The starting design was a helical minibinder of 85 residues, and it had no convincingly modelled position on its target, a RES family NAD+ phosphorylase. Everything said here about structures and binding comes from computational prediction rather than measurement.

Target: MRLWRLTRAPFAAAAFDGTGAARGGARWNSRGVHVAYGSSSRALAILEVLVHVTRENAPGDYVFIEAEVPDDAIDRLDAAQLPAGWRTEPPPPSLRAVGDEWVRTNRSLALRVPSAVVPEECNVLVNPRHARFAELRIQGSPQPMILDPRLLERIG

Starting binder: MSEFEYLAEVTGFTEEEVDYVFDLASDAYEALEEEKGNPTRKEKRKILAKAIIEQAKLNGVSVDTALKNDDETLLDFEEILFGQF

The two are predicted to dock like this:
């Protein structure tokens, strides 16, 4: 399975180390738990960034990092097992518990989770401390992402 | 370059001081979560800005100087700290 991480160009070499998420926690992990976040498509990766940027402070140096994870190293989280309100901002703390359990049990290299932005599509969590992490393969070099300026015109 | 090396370069902090800023912000997020539930992104952003200002004061740097690139610096810290999703 291919996945894309959208990050700033200076951070490209560390895109999948999970350090940023470990520092403050995120939707699917508590502070101290290393998880790298990717999306199942470039379009979804862009949408996940767009919900957090403004026209005035959108960075101009985003790059795509494409990676591949073996299909047999991927587990799936079914949206039907998630609590009502799992899509909210801020996310319910129970989502962090779900990701923390996945990491603690070391169940798989990657976990497909539903996107809070487009629930019919998935993001891909990667455990950088999993024994199979060396099987995550970076595909090519970081690719510049140029945000279409018409997308920023809709931010009010 | 690592995220911490980058943040140290743009702020003039040491990497240890950058790490301290993240620790302060993260402790305050956990305290706020226990008080009222999971903090909003806006609440987290305010806490992080305060931690950056406190470190700048300890270094004897003007608050205006430390925050002159505030939108970019704060966004850089936020992107690194919260991972996005």
């Amino acid at each position: 399975m291919r996945l894309w991480r959208l990050t700033r160009a200076p951070f490209a070499a560390a895109a999948f180390d999970g350090t940023g998420a470990a520092r403050g926690g995120a939707r699917w992990n508590s502070r101290g738990v290393h998880v790298a976040y990717g999306s199942s498509s470039r379009a979804l990766a862009i949408l996940e960034v767009l919900v957090h940027v403004t026209r005035e402070n959108a960075p101009g140096d985003y790059v795509f990092i494409e990676a591949e994870v073996p299909d047999d190293a991927i587990d799936r989280l079914d949206a039907a097992q998630l609590p009502a309100g799992w899509r909210t901002e801020p996310p319910p703390p129970s989502l962090r518990a779900v990701g923390d359990e996945w990491v603690r049990t070391n169940r798989s290299l990657a976990l497909r989770v539903p996107s809070a932005v487009v629930p019919e599509e998935c993001n891909v969590l990667v455990n950088p401390r999993h024994a199979r992490f060396a099987e995550l393969r970076i595909q090519g070099s970081p690719q510049p992402m140029i945000l279409d300026p018409r997308l920023l015109e809709r931010i009010g | 370059m690592s995220e911490f090396e980058y943040l140290a370069e743009v702020t003039g902090f040491t990497e240890e001081e950058v790490d301290y800023v993240f620790d302060l912000a993260s402790d305050a997020y956990e305290a706020l979560e226990e008080e009222k539930g999971n903090p909003t992104r806006k609440e987290k952003r305010k806490i992080l800005a305060k931690a950056i200002i406190e470190q700048a004061k300890l270094n004897g740097v003007s608050v205006d100087t430390a925050l002159k690139n505030d939108d970019e610096t704060l966004l850089d810290f936020e992107e690194i700290l919260f991972g996005q999703f």

Each variant was built on the best design up to that point, which I call the template. Substitutions always refer to the binder.

## Variant 1: Y6L/D23L/S26R

Introducing Y6L/D23L/S26R gave looser predicted binding. It replaced an aromatic ring in helix 1 with leucine, and removed an acid and added a base in helix 2. Neither design docked reliably, so there were no contacts to explain the drop.

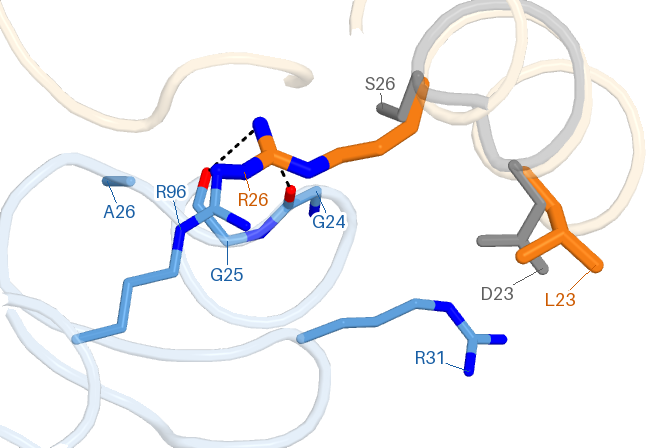
S26R and D23L near target G24, G25, A26, R31 and R96, with the old binder laid onto the new pose, old side chains gray, new ones orange and target residues blue. Dashes in these pictures mark polar contacts in a single prediction; only those that persist from model to model count as bonds in the text.

## Variant 2: D76Q

I'd call D76Q a predicted loser for binding. Glutamine made this helix 5 side chain longer and neutral, but the binder still found no dependable position, leaving the cause unclear.

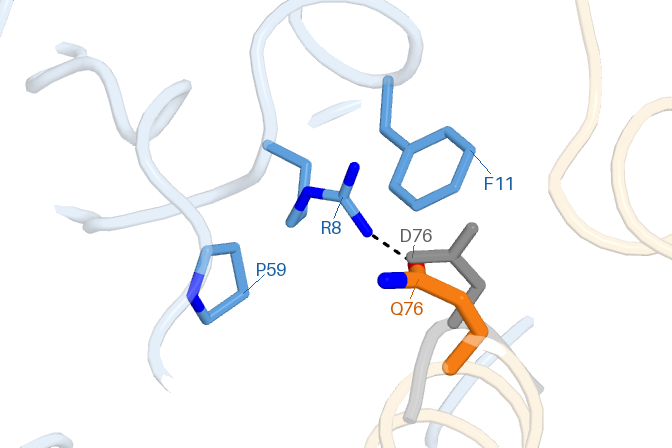
D76Q with target R8, F11 and P59.

## Variant 3: Y6F/E30R/D71E

Following Y6F/E30R/D71E, the target was predicted to be bound less well than by the template. The substitutions removed a hydroxyl in helix 1, reversed a charge in helix 2 and lengthened an acid in helix 5. Docking remained uncertain, and none could be blamed individually.

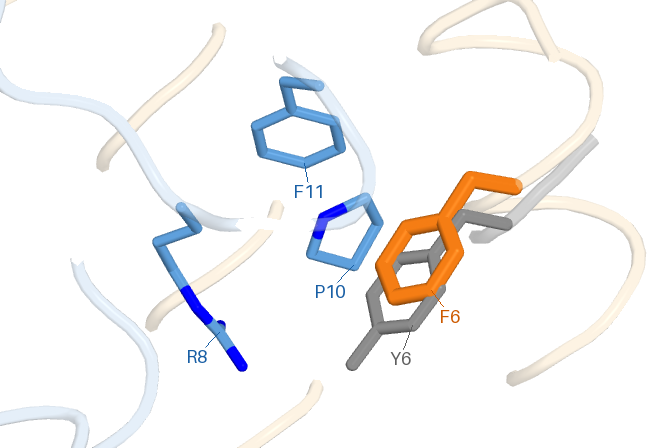
Y6F with target R8, P10 and F11.

## Variant 4: R41F/L81G

The R41F/L81G variant, set against the template, was a weaker binder in the model. Helix 3 traded a charge for a ring, while helix 5 gained a glycine, which generally destabilizes helices. Again, no trustworthy interface was available to test that explanation.

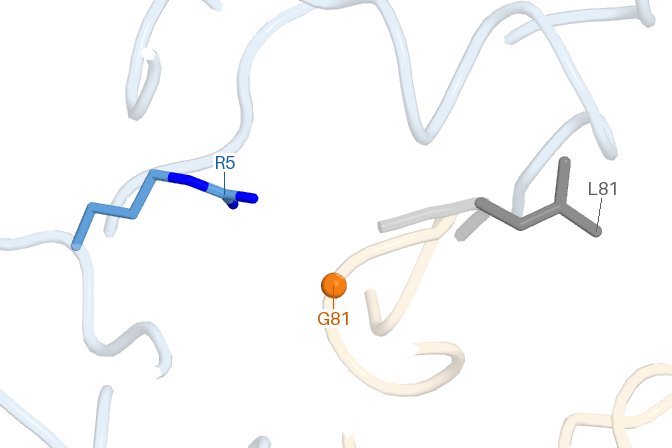
L81G near target R5, with the old binder laid onto the new pose.

## Variant 5: E3P

Introducing E3P gave far tighter predicted binding. The binder now settled into a definite position, with P3, at the start of helix 1, resting against target F11 and A14. Proline fits well in the first turn of a helix, and its nonpolar ring probably suited that hydrophobic patch better than a charged glutamate. This became the template.

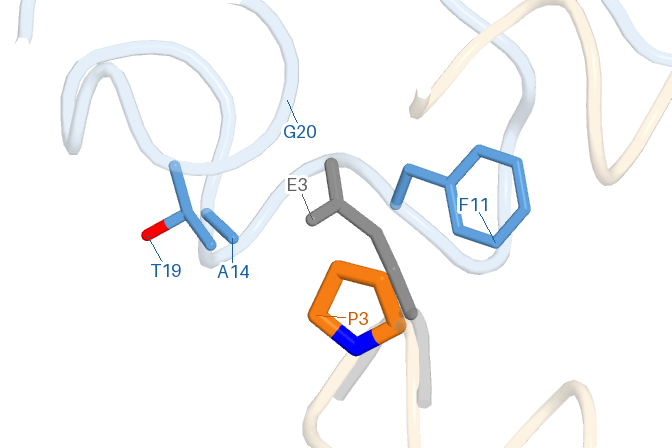
E3P with target F11, A14, T19 and G20.

## Variant 6: L75N

I'd call L75N a loss for predicted binding. In helix 5, leucine had packed against target N57 and P59. Asparagine kept the N57 contact and hydrogen-bonded to the backbone of target E56, but no longer reached P59. Binder E79 also lost its hydrogen bond to target T7, while gaining contact with target Y62. In this template, the new interactions apparently did not repay those losses.

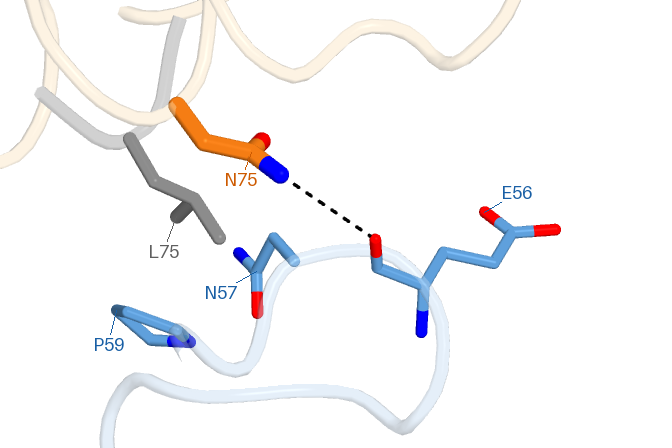
L75N with target E56, N57 and P59.

## Variant 7: S26A/D76H

Following S26A/D76H, the target was expected to be bound better than by the template. In helix 2, alanine gave up serine's hydrogen bond to the backbone of target R23 but stayed against target R31. In helix 5, D76 had formed a salt bridge with target R8, whereas H76 packed against target R8, F11 and D61 and hydrogen-bonded to D61.

Histidine offers both a flat face and a hydrogen-bonding edge, plausibly a good match for this mixed surface, while alanine favors helices. Binder L7 also gained contact with target F11, though binder E72 came near the similarly charged target D61. Neither substitution was tested alone, and both were carried forward.

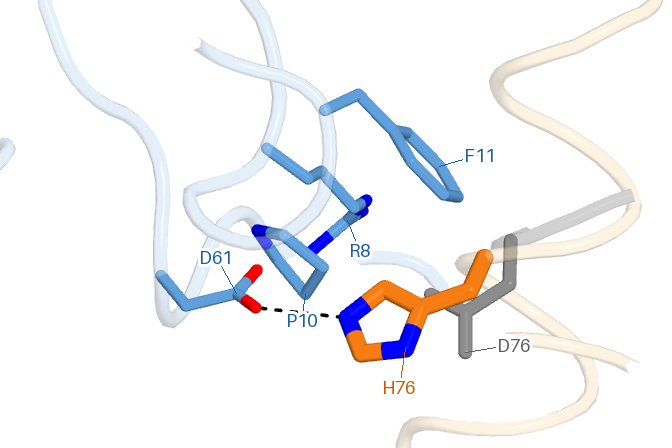
D76H with target R8, P10, F11 and D61.

## Variant 8: E30F/L75F

The E30F/L75F variant was a much weaker predicted binder than the template, and could no longer be placed reliably. Binder E30 had formed a salt bridge with target R31, and L75 had lain against target R8 and N57. Losing the charge pair, crowding position 75 with a ring, or both could have been responsible.

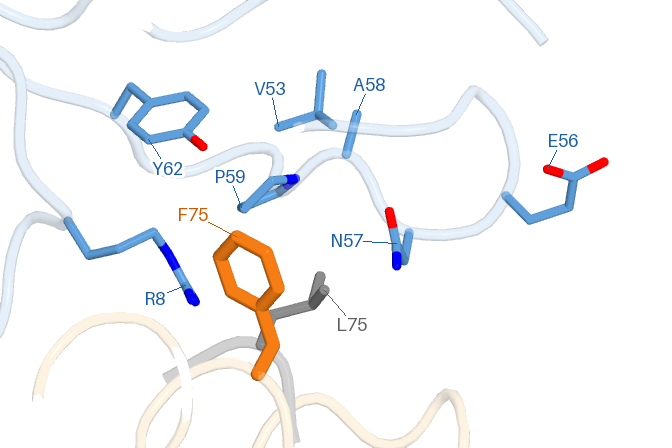
L75F with target R8, V53, E56, N57, A58, P59 and Y62.

## Variant 9: N38Y/L75E/F85L

Introducing N38Y/L75E/F85L gave far looser predicted binding, with no settled docking. All the replaced residues had touched the target. Loop residue N38 had met target P90 and hydrogen-bonded to the backbone of P91, L75 had packed on target R8 and N57, and terminal F85 had rested on target Y37, G38, E48 and N123. With size or charge altered at each site, I could not separate the effects.

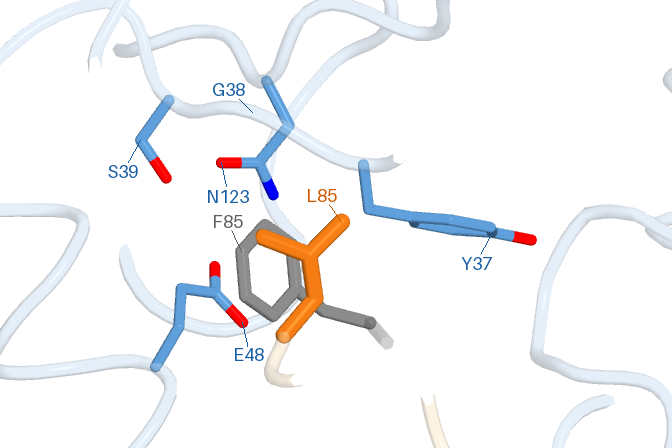
F85L with target Y37, G38, S39, E48 and N123.

## Variant 10: F85Y

I'd call F85Y neutral for predicted binding. Tyrosine preserved the ring's packing on target Y37, G38, E48 and N123 and added a hydrogen bond to the backbone of target L6. That bond may only have offset the cost of taking a hydroxyl out of water. The template kept F85.

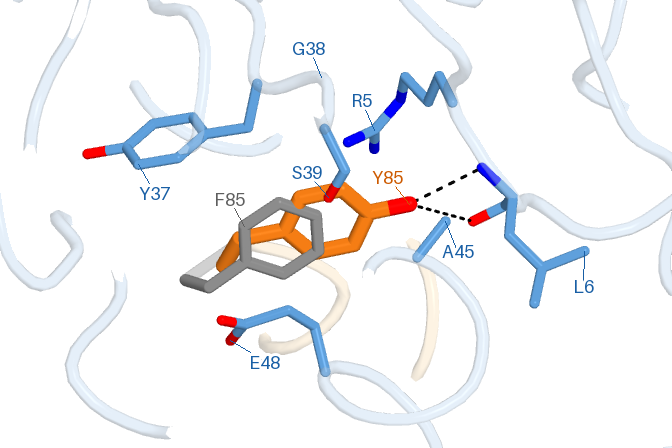
F85Y with target R5, L6, Y37, G38, S39, A45 and E48.

## Variant 11: M1Q/D27R/E30M

Following M1Q/D27R/E30M, the target was predicted to be bound far less well, and the binder's placement became uncertain. M1 had only grazed target P10, but D27 and E30 in helix 2 had both formed salt bridges with target R31. Neutralizing one acid and making the other positive seemed the likeliest cause, although the substitutions were not separated.

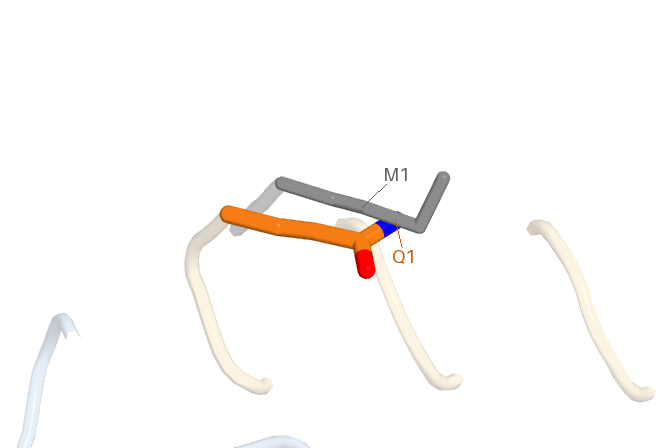
M1Q, with no target residue close enough to be drawn.

## Variant 12: Q84H

The Q84H variant, set against the template, was a stronger binder by prediction. In the C-terminal tail, glutamine had packed against target G20, A21, A26 and Y37. Histidine kept those contacts and added hydrogen bonds to target R5 and the backbone of target A21. Its rigid ring probably held its polar atoms in useful positions while filling the same space. H84 joined the template.

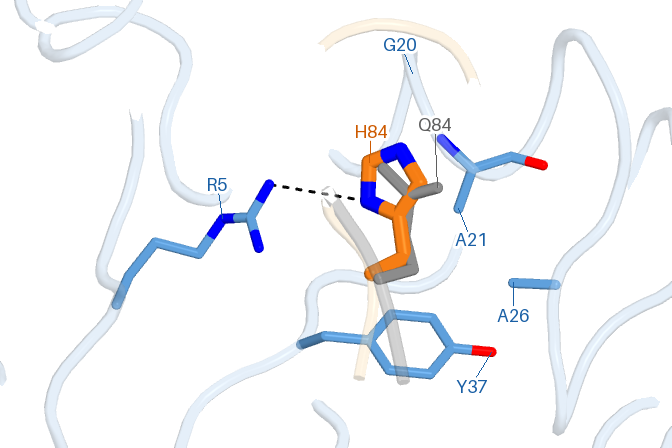
Q84H with target R5, G20, A21, A26 and Y37.

## Variant 13: Y29K/R41E/L75N

Introducing Y29K/R41E/L75N gave tighter predicted binding. In helix 2, Y29 had made no consistent contact, whereas K29 reached target G24 and hydrogen-bonded to the backbone of G24 and G25, despite lying near positively charged target R96. In helix 3, E41 retained arginine's packing and hydrogen bonding with target H52 and also touched target T54. N75 met target R8 and N57, just as leucine had.

Elsewhere, binder R45 engaged target E56, binder N38 switched its hydrogen bond from target P91 to E89, and binder D23 lost a salt bridge with target R31. All three substitutions were carried forward. Because L75N alone had hurt an earlier template, it may have been a passenger here, or its effect may have depended on the surroundings.

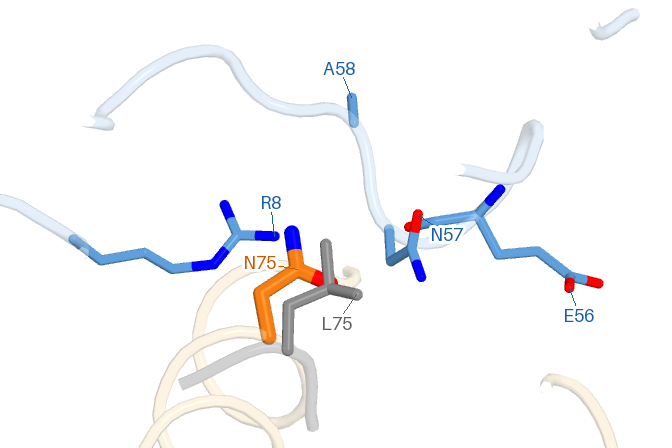
L75N with target R8, E56, N57 and A58.

## Variant 14: E35K

I'd call E35K a draw for predicted binding. Neither side chain at this helix 2 position made lasting contact with the target, which probably explains why even a charge reversal was tolerated. It was not adopted.

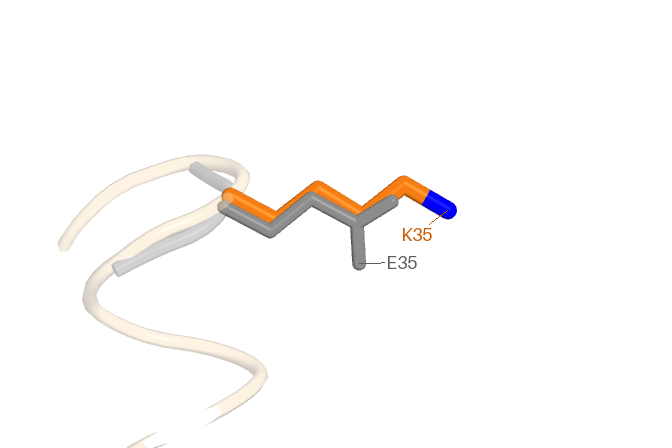
E35K, with no target residue close enough to be drawn.

## Variant 15: D23F/N38L

Following D23F/N38L, the target was expected to be bound worse than by the template. Binder D23 had formed a salt bridge with target R23, while phenylalanine only brushed target R31. N38 had hydrogen-bonded to target E89 and touched P90, while leucine merely lay against E89. Binder E41 also shifted from target H52 to N57, and binder D19 lost a backbone hydrogen bond with target R23. Both substitutions removed polar partners from charged target residues, a plausible reason for the decline.

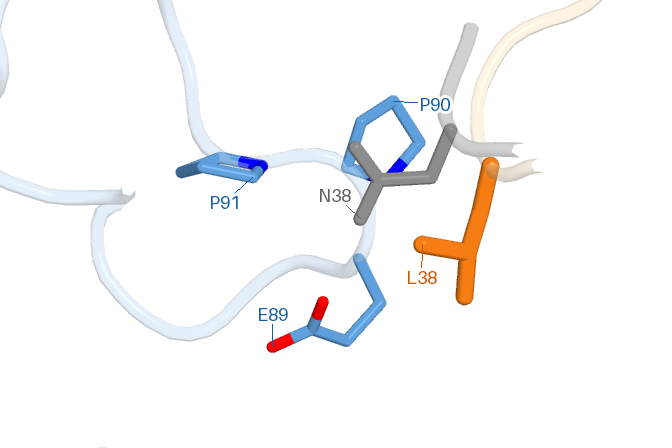
N38L with target E89, P90 and P91.

## Variant 16: I80V

The I80V variant was a far weaker predicted binder than the template. Valine, just one carbon smaller, still touched target F11 from helix 5. However, binder L7 lost its own F11 contact, and binder K29 lost its hydrogen bonds to target G24 and G25. New contacts from binder F22 to target R23 and binder E78 to target N57 did not compensate. Packing around F11 may have loosened, but the contacts did not fully explain so large a drop.

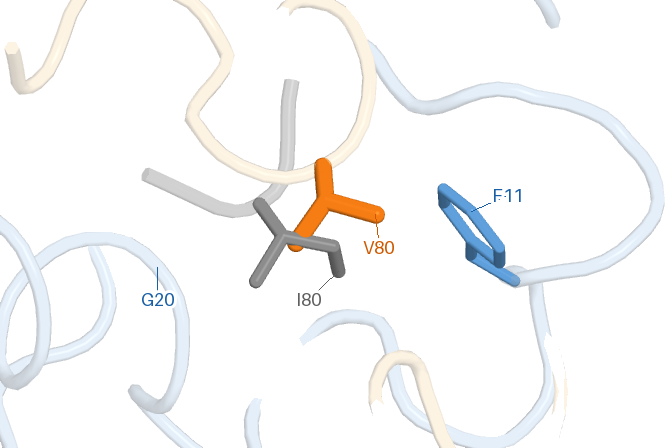
I80V with target F11 and G20.

## Variant 17: P3V/F22W/D23Y

Introducing P3V/F22W/D23Y gave much looser predicted binding and no reliable docking. It removed the proline lying on target F11 and A14, enlarged a helix 2 residue that had scarcely reached target R23, and replaced the acid paired with that arginine. Losing P3 was a reasonable suspect given variant 5, but the other substitutions could also have contributed.

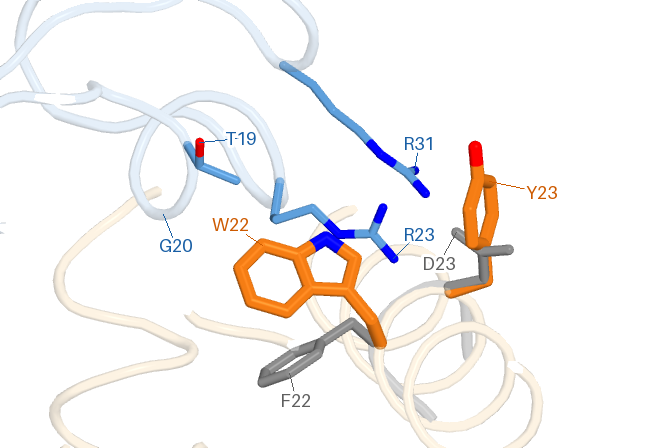
D23Y and F22W near target T19, G20, R23 and R31, with the variant laid onto the earlier design's pose.

## Variant 18: A26I

I'd call A26I neutral for predicted binding. Isoleucine kept alanine's contact with target R31 and also reached target R23. Smaller rearrangements included binder F4 touching target T19. Meanwhile, binder D27 lost its salt bridge with target R31, and binder K29 lost its hydrogen bonds to target G24 and G25. Added packing seemed to balance lost polar contacts, which also suggested that the K29 bonds alone did not explain variant 16. The template kept A26.

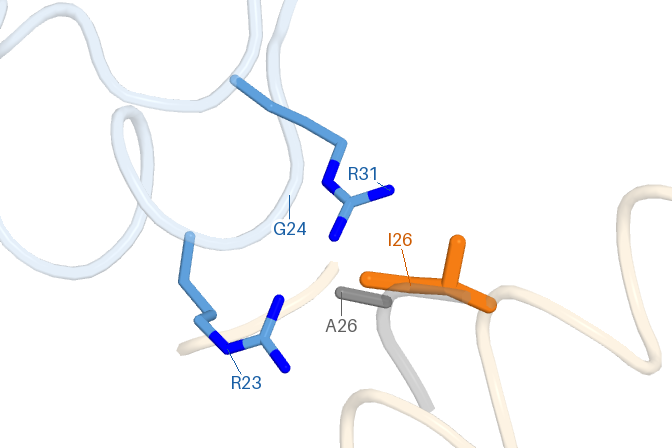
A26I with target R23, G24 and R31.

## The best design

Variant 13 was the best overall, carrying E3P/S26A/Y29K/R41E/L75N/D76H/Q84H. It had a confidently modelled interface and was predicted to bind far better than the start.

Final binder: MSPFEYLAEVTGFTEEEVDYVFDLAADAKEALEEEKGNPTEKEKRKILAKAIIEQAKLNGVSVDTALKNDDETLNHFEEILFGHF

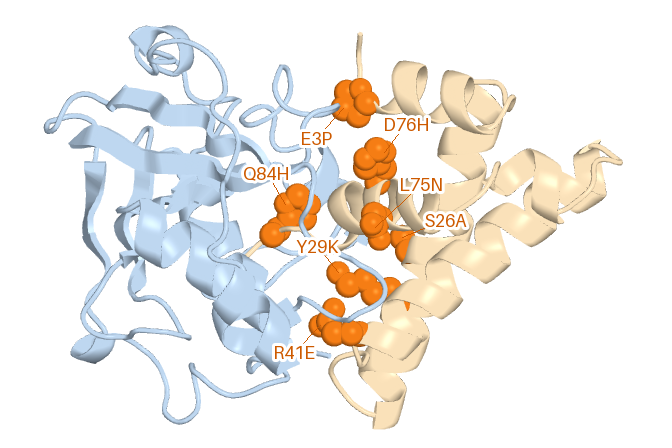
The whole final complex, with the target pale blue, the binder pale orange and side chains that differ from the start as orange spheres.

## What this target wants

The predictions favored close packing around target F11, supplied by binder P3, Y6, L7, H76, E79 and I80. Proline at 3 and isoleucine at 80 had the clearest support from single substitutions. They also favored histidine at 84, against target G20, A21 and Y37, and accepted either phenylalanine or tyrosine at 85, where F85 ended up against target E48, V49 and H52.

Around that packing, the favored design matched target arginines with acids: binder D19 and D23 with target R23, D27 and E30 with R31, E33 with R96, and E79 with R5. Polar binder residues N38, E41 and R45 engaged target E89, H52 and E56, respectively. Positions 26 and 35 tolerated the isoleucine and lysine tried there.

The predictions argued against shrinking I80 and, less directly, against replacing P3 or swapping the acids at 23, 27 and 30 for hydrophobic or basic residues. That less direct evidence came from combined substitutions, as did the support for K29, E41, N75 and H76, so their individual contributions remained uncertain.